Designing a minibinder against embryonal stem cell-specific gene 1 protein

How does a small protein hold on to a surface that is both greasy and charged? That was the problem posed by this site on embryonal stem cell-specific gene 1 protein. A helical stretch displayed methionines and leucines flanked by glutamates, and a neighbouring patch mixed arginines, glutamines and acidic residues. Covering nonpolar groups is generally favorable, but covering polar ones costs them their water, a price that well-placed partners must repay.

The target sequence was: MGTLLKRKDIPPWVRVPEDLKDPEVFLVQTRLLEAMFGPDGSRIPYIEQVSKAMLELKVLESSDFTEVVVYGNYLYKLRTKWMLQSMAERHRLRQERGMLKLEEAMNALELGPSMK

The starting binder, with 66 residues and two helices facing the site, was: GPSPRLRYLRALWRQFRVLVAEKRADLRAEGITPESPEGRAYERYVARMKRRFAILRAKFEAEDAQ

In silico complex, binder last:
């Protein structure tokens, strides 16, 4: 189960009520978020400051996923969503490379002489 | 004890299991069930890889016993 960071104050870069409307809502694997934000979410305030967004994370207890809610100025919340989705895509590419390397190793064992 | 190549094959098997578990999680996130065409295609791929592991394991075990 992932850790939720409880927010006590709205950050100063969320300046107007309009920044709280129409948040971006999407799912990300909890494991990827823990890698990015730390297992207890300790890096969330830093990421919010750099991206000028406010993040709320809701771990979905019956799944591998966390619901991510991003508030802020339109441009900043979309850039934050893109950043997190790009992290997920890099994970997928890394996973694909791992399977390709595994297949190459299997091919070598099937075709080459036995290893001693 | 097991030969170096059999130990290597067992390590590859463990890595394979991790990669499969991760891919299955990704497919669930995208709403792709094992019963869908894409999900079935992936499960057929997993089955093919399992057969390759089994064939190699049997071969190496037989050769190591000689």
């Amino acid at each position: 189960m992932g850790t939720l960071l409880k927010r006590k104050d709205i950050p100063p870069w969320v300046r107007v009520p309009e920044d709280l409307k129409d948040p971006e809502v999407f799912l990300v694997q909890t494991r990827l978020l823990e890698a990015m934000f730390g297992p207890d979410g300790s890096r969330i305030p830093y990421i919010e400051q750099v991206s000028k967004a406010m993040l709320e994370l809701k771990v979905l207890e019956s799944s591998d996923f966390t619901e991510v809610v991003v508030y802020g100025n339109y441009l900043y919340k979309l850039r934050t969503k893109w950043m997190l989705q790009s992290m997920a895509e890099r994970h997928r590419l890394r996973q694909e490379r791992g399977m390709l390397k595994l297949e190459e190793a299997m091919n070598a064992l099937e075709l080459g002489p036995s290893m001693k | 004890g097991p030969s170096p190549r059999l130990r290597y094959l067992r390590a590859l098997w463990r890595q394979f299991r991790v990669l499969v578990a991760e891919k299955r999680a990704d497919l669930r996130a995208e709403g792709i069930t094992p019963e869908s065409p894409e999900g079935r295609a992936y499960e057929r791929y997993v089955a093919r890889m399992k057969r390759r592991f089994a064939i190699l394991r049997a071969k190496f075990e037989a050769e190591d016993a000689q």

Every structure and binding effect described here came from computation rather than measurement. Each design was made from the best one so far, the current lead, and compared with it.

With the paired mutations Q15G/Y45L, the complex was predicted to stay about as stable as before. The binder's Gln15, on the first helix, had rested against target Leu102, and glycine kept no lasting contact. On the second helix, Tyr45 had covered target Met99 and hydrogen-bonded to Glu103, whereas leucine only grazed Glu103. Binder Met49 reached target Leu102, but links to target Gln29, Asp64 and Phe65 disappeared. The contacts did not explain why these losses cost so little.

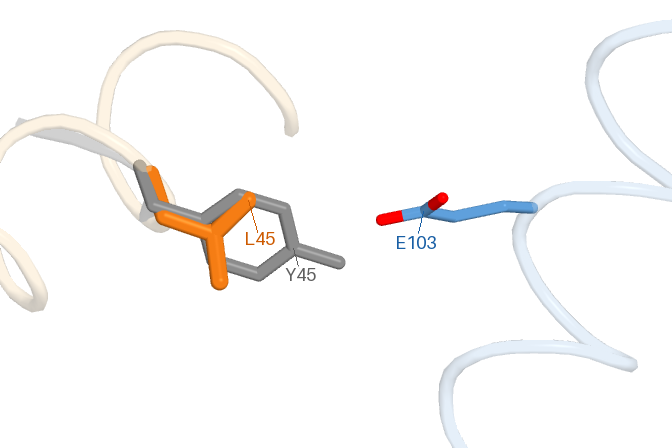
Y45L near target Glu103, with the old binder laid onto the new pose, the old side chain in gray, the new one in orange and the target residue in blue. The close-ups each come from a single predicted structure, whose polar contacts are dashed; the text counts only contacts that most of the models share.

Relative to the current lead, still the starting design, F16Y/L19M gave an equivalent predicted binder. Tyr16 kept phenylalanine's contact with target Leu102 but lost Met99, while Met19 kept leucine's contact with target Met99 and added Gly98. Gain and loss may have cancelled.

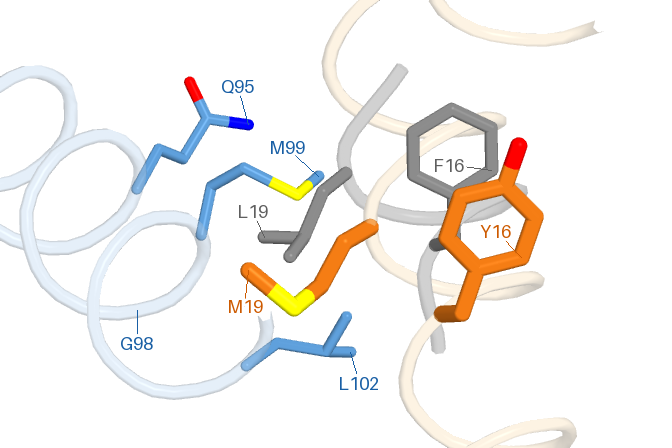
F16Y/L19M with target Gln95, Gly98, Met99 and Leu102.

The A25E variant was no different from the current lead in computed binding. The binder's Ala25 had just brushed target Gln29 and Asp64. Glutamate put a negative charge near that aspartate, normally an unfavorable arrangement, yet brought no evident penalty.

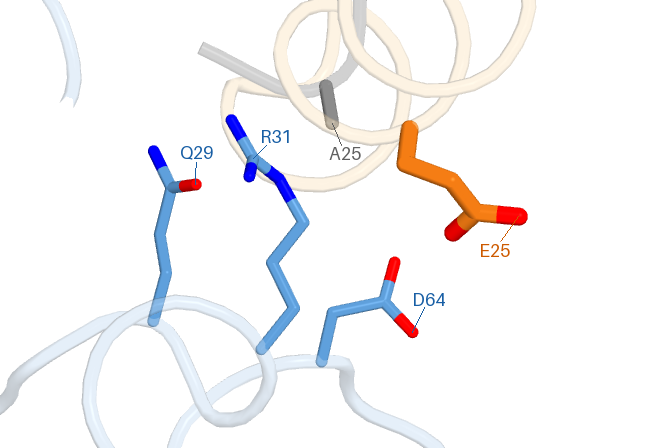
A25E with target Gln29, Arg31 and Asp64.

With L12M in place, modelled binding was about the same. Leu12, on the binder's first helix, had touched target Ala105, and the longer methionine also reached Met106 and Leu109. Farther along, the binder gained contacts with target Arg31 and Gln95. A broader footprint did not by itself make a better design.

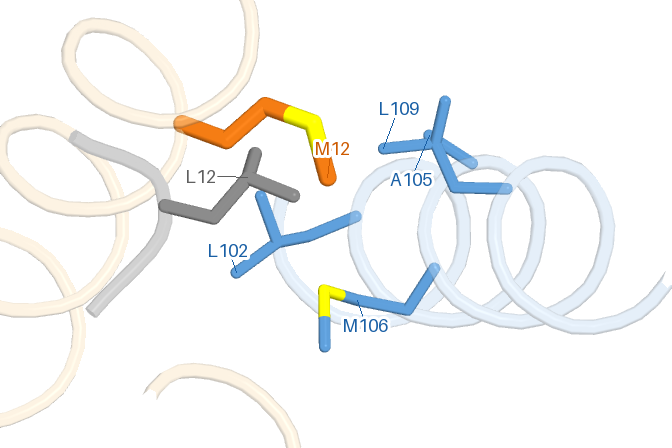
L12M with target Leu102, Ala105, Met106 and Leu109.

Once K23I was introduced, the binder was predicted to hold the target as before. Lysine had hardly met target Gln95, whereas isoleucine settled against it, as did binder Leu19. Meanwhile binder Arg28 lost its salt bridge to target Asp64, perhaps offsetting the new packing.

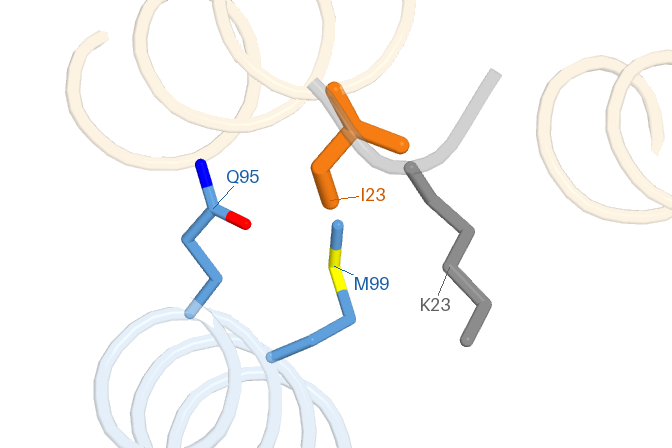
K23I with target Gln95 and Met99.

For the Y45F design, binding was expected to stay level with the current lead. Removing the hydroxyl removed the hydrogen bond to target Glu103, but the ring still lay against Met99 and Glu103, and binder Glu22 gained contacts with target Arg31 and Gln95. The bond seemed dispensable, possibly because water could serve the glutamate equally well.

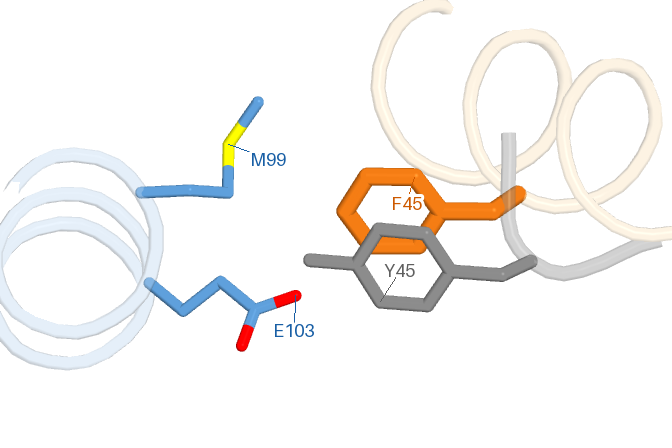
Y45F with target Met99 and Glu103.

Q15V left the predicted strength of the complex essentially unchanged. The shorter valine gave up glutamine's contact with target Leu102. Together with the earlier glycine design, this suggested that binder position 15 contributed little.

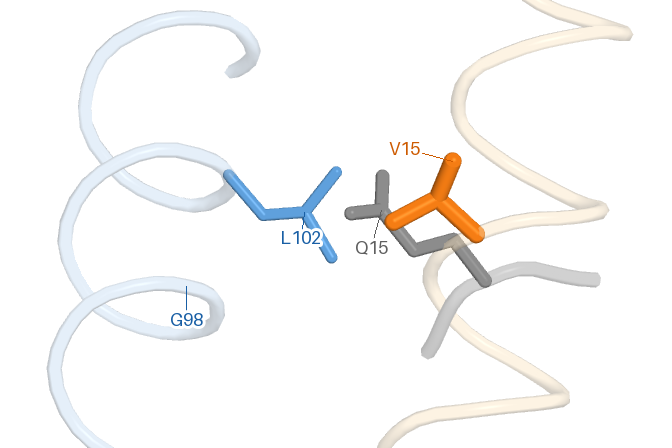
Q15V with target Gly98 and Leu102.

Relative to the current lead, Y8M made an equivalent binder in the predictions. Methionine replaced tyrosine against target Leu109, so this early position on the first helix apparently did not need an aromatic ring. The starting design remained the current lead.

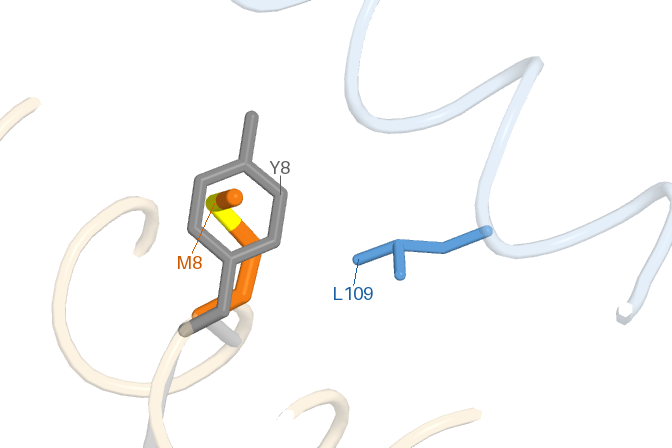
Y8M beside target Leu109, with the old binder laid onto the new pose.

The E30D/Y45F variant was a stronger predicted binder than the current lead. On the first helix, Glu30 had lacked a stable partner, but the shorter aspartate formed a salt bridge with target Arg92. Binder Asp26 also settled against that arginine, and Leu19 and Glu22 against target Gln95. Phe45 again kept the ring's packing without the hydrogen bond. Since Y45F alone had been neutral, E30D probably supplied the gain, although it might have needed its companion. Both mutations were carried forward.

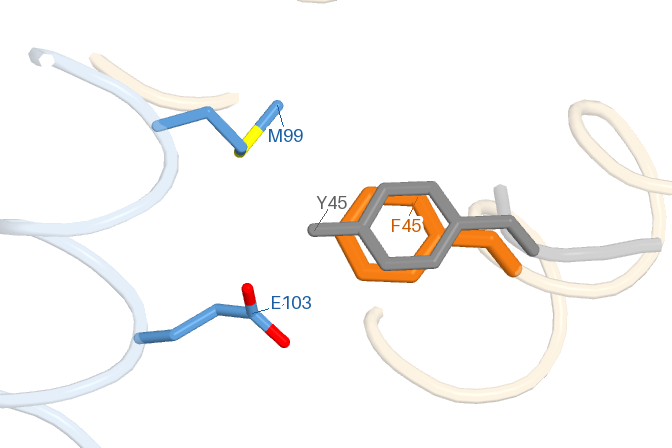
The Y45F mutation of this pair, with target Met99 and Glu103.

With A25E in place on this new background, predicted binding was stronger, and the mutation was kept. Alanine had only skimmed target Gln29 and Arg31, and glutamate again sat near the like charge of target Asp64, so the contacts did not account for the improvement. The same mutation had been neutral earlier, a reminder that an effect can depend on the surrounding sequence.

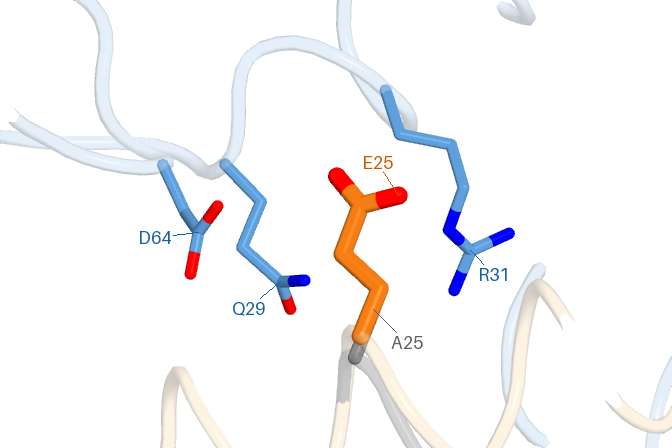
A25E with target Gln29, Arg31 and Asp64.

Once E22N was added, the binder was predicted to grip the target more tightly, and this design became the current lead. Binder Glu22 had leaned on target Arg31 and Gln95. Asparagine stayed against Arg31, made a backbone hydrogen bond with it, and hydrogen-bonded to Gln95. Nearby, binder Lys23 now lay against target Glu96, while binder Glu25 hydrogen-bonded to target Gln29 and touched Asp64. A short, neutral amide, able both to donate and to accept hydrogen bonds, may have let this part of the first helix seat better.

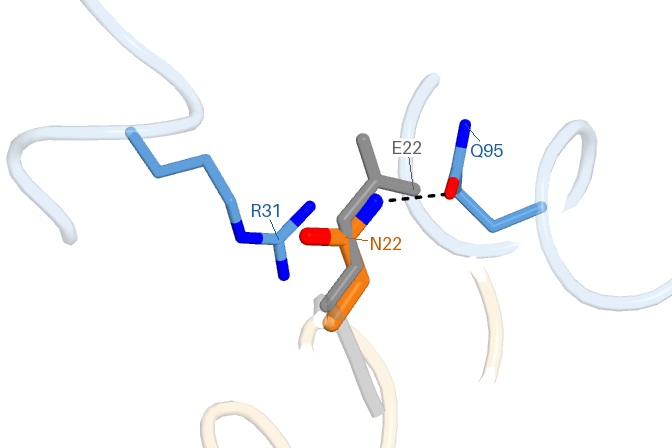
E22N with target Arg31 and Gln95.

For the K23E design, binding was expected to fall sharply relative to the current lead. Binder Lys23 had formed a salt bridge with target Glu96, whereas glutamate lost that partner and scarcely reached Gln95. Target Arg31 also lost its backbone hydrogen bond with binder Asn22 and its salt bridge with Glu25, although binder Leu19 gained a backbone hydrogen bond to target Gln95. Reversing the charge probably unsettled the polar network. Isoleucine had been tolerated here, but in a design where lysine made no such bridge.

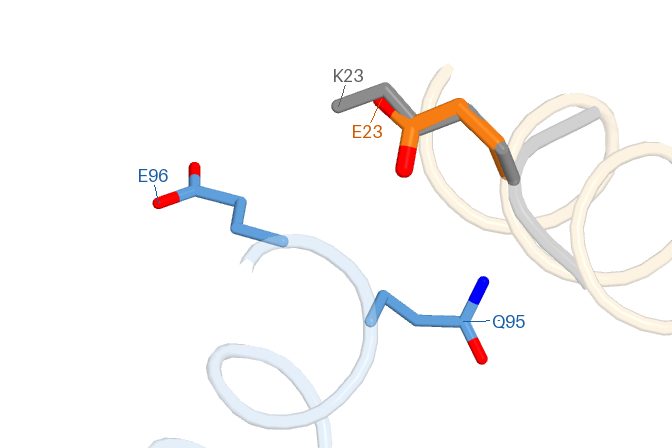
K23E with target Gln95 and Glu96.

Following R52I, the modelled complex held together about as well as before. Arg52, on the binder's second helix, had touched target Met106, hydrogen-bonded to Asn107 and paired with Glu110. Isoleucine retained only Met106, which gained a contact from binder Leu9 and lost one from Leu56. The arginine's polar links apparently added little net benefit, and the current lead stood.

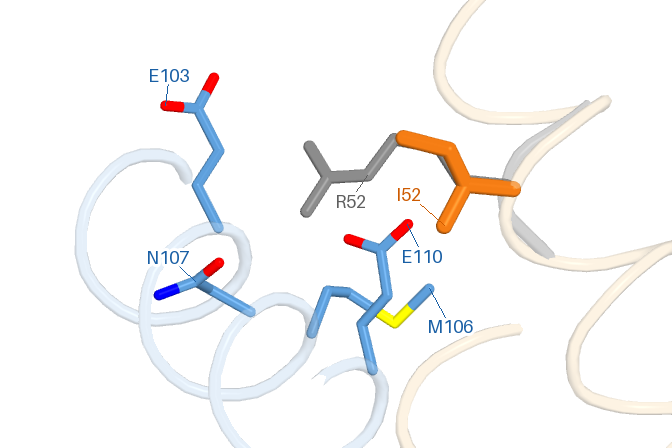
R52I with target Glu103, Met106, Asn107 and Glu110.

Relative to the current lead, A58R produced a binder of equivalent computed strength and was not kept. Neither alanine nor arginine at this second-helix position engaged the target consistently, which probably explained the indifference.

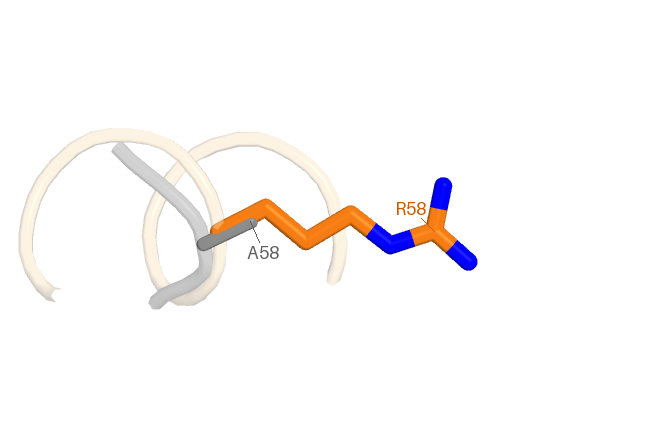
A58R, with no target residue close enough to be drawn.

The F45W/M49D variant was a far weaker predicted binder than the current lead. Binder Phe45 had covered target Met99 and Glu103, with Met49 also against Glu103. The variant could not be placed reliably on the target, so its contacts were unknown. Tryptophan might have crowded the interface, and aspartate might have repelled Glu103, but neither mutation was tried alone.

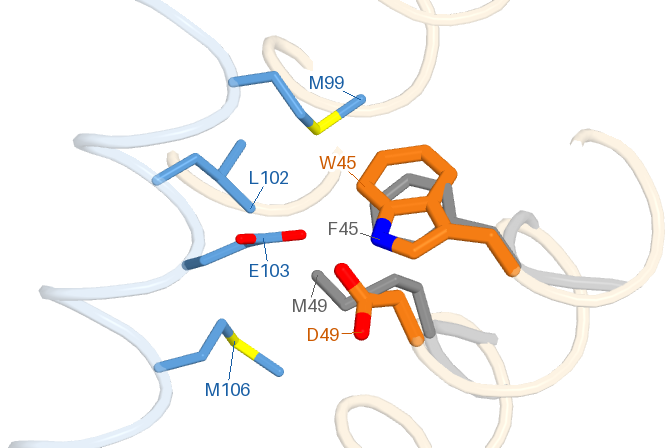
F45W/M49D laid onto the earlier design's pose, with target Met99, Leu102, Glu103 and Met106.

With N22Q/E25W in place, predicted binding was much weaker than for the current lead. The longer Gln22 still hydrogen-bonded to target Gln95 but lost the backbone bond with Arg31. Trp25 lay against target Arg31 and Asp64 without glutamate's salt bridge to Arg31 or hydrogen bond to Gln29, and binder Lys23 no longer packed against target Glu96. Bulk seemed a poor substitute for these polar links, though the blame could not be divided between the mutations.

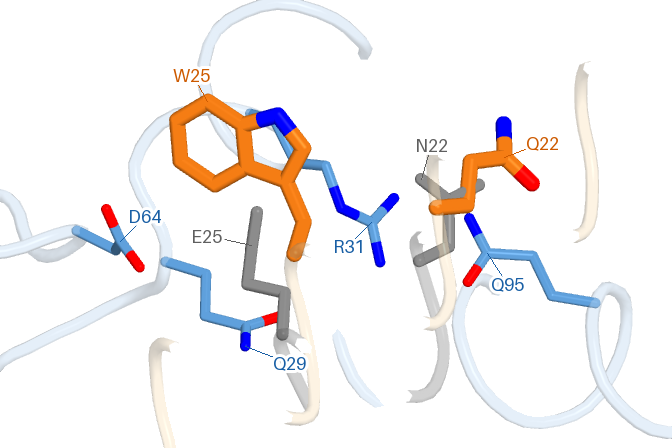
N22Q/E25W with target Gln29, Arg31, Asp64 and Gln95.

The best design overall carried E22N/A25E/E30D/Y45F. It ranked far above the start in predicted binding, and its interface was modelled with confidence.

Its sequence was: GPSPRLRYLRALWRQFRVLVANKREDLRADGITPESPEGRAYERFVARMKRRFAILRAKFEAEDAQ

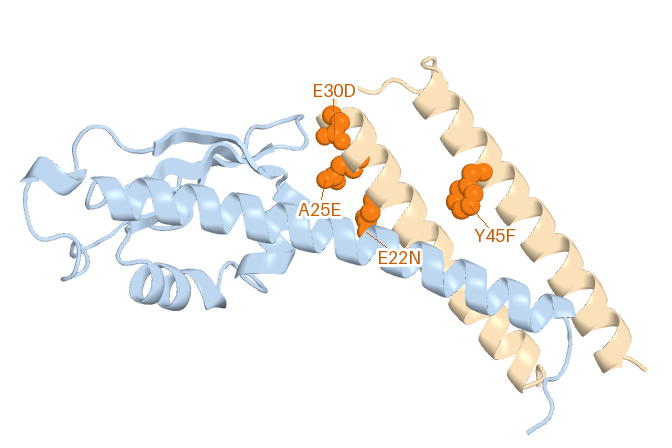
The whole final complex, with the target in pale blue, the binder in pale orange and the side chains that differ from the start as orange spheres.

What, then, did this target want? The predictions favored a largely nonpolar face, in which binder Tyr8, Leu12, Phe16, Leu19, Phe45, Phe53, Leu56 and Phe60 covered target Met99, Leu102, Ala105, Met106 and Leu109. Modest substitutions tried there were tolerated without helping on their own, and positions 15, 52 and 58 also allowed change.

At the polar patch, the predictions favored side chains matched in length and charge: a short amide at binder position 22 for target Arg31 and Gln95, lysine at 23 for Glu96, glutamate at 25 for Gln29 and Arg31, and aspartate at 30 for Arg92, supported by binder Asp26 and Arg28. They disfavored a negative charge at 23, larger residues at 22 and 25 together, and tryptophan at 45 combined with aspartate at 49.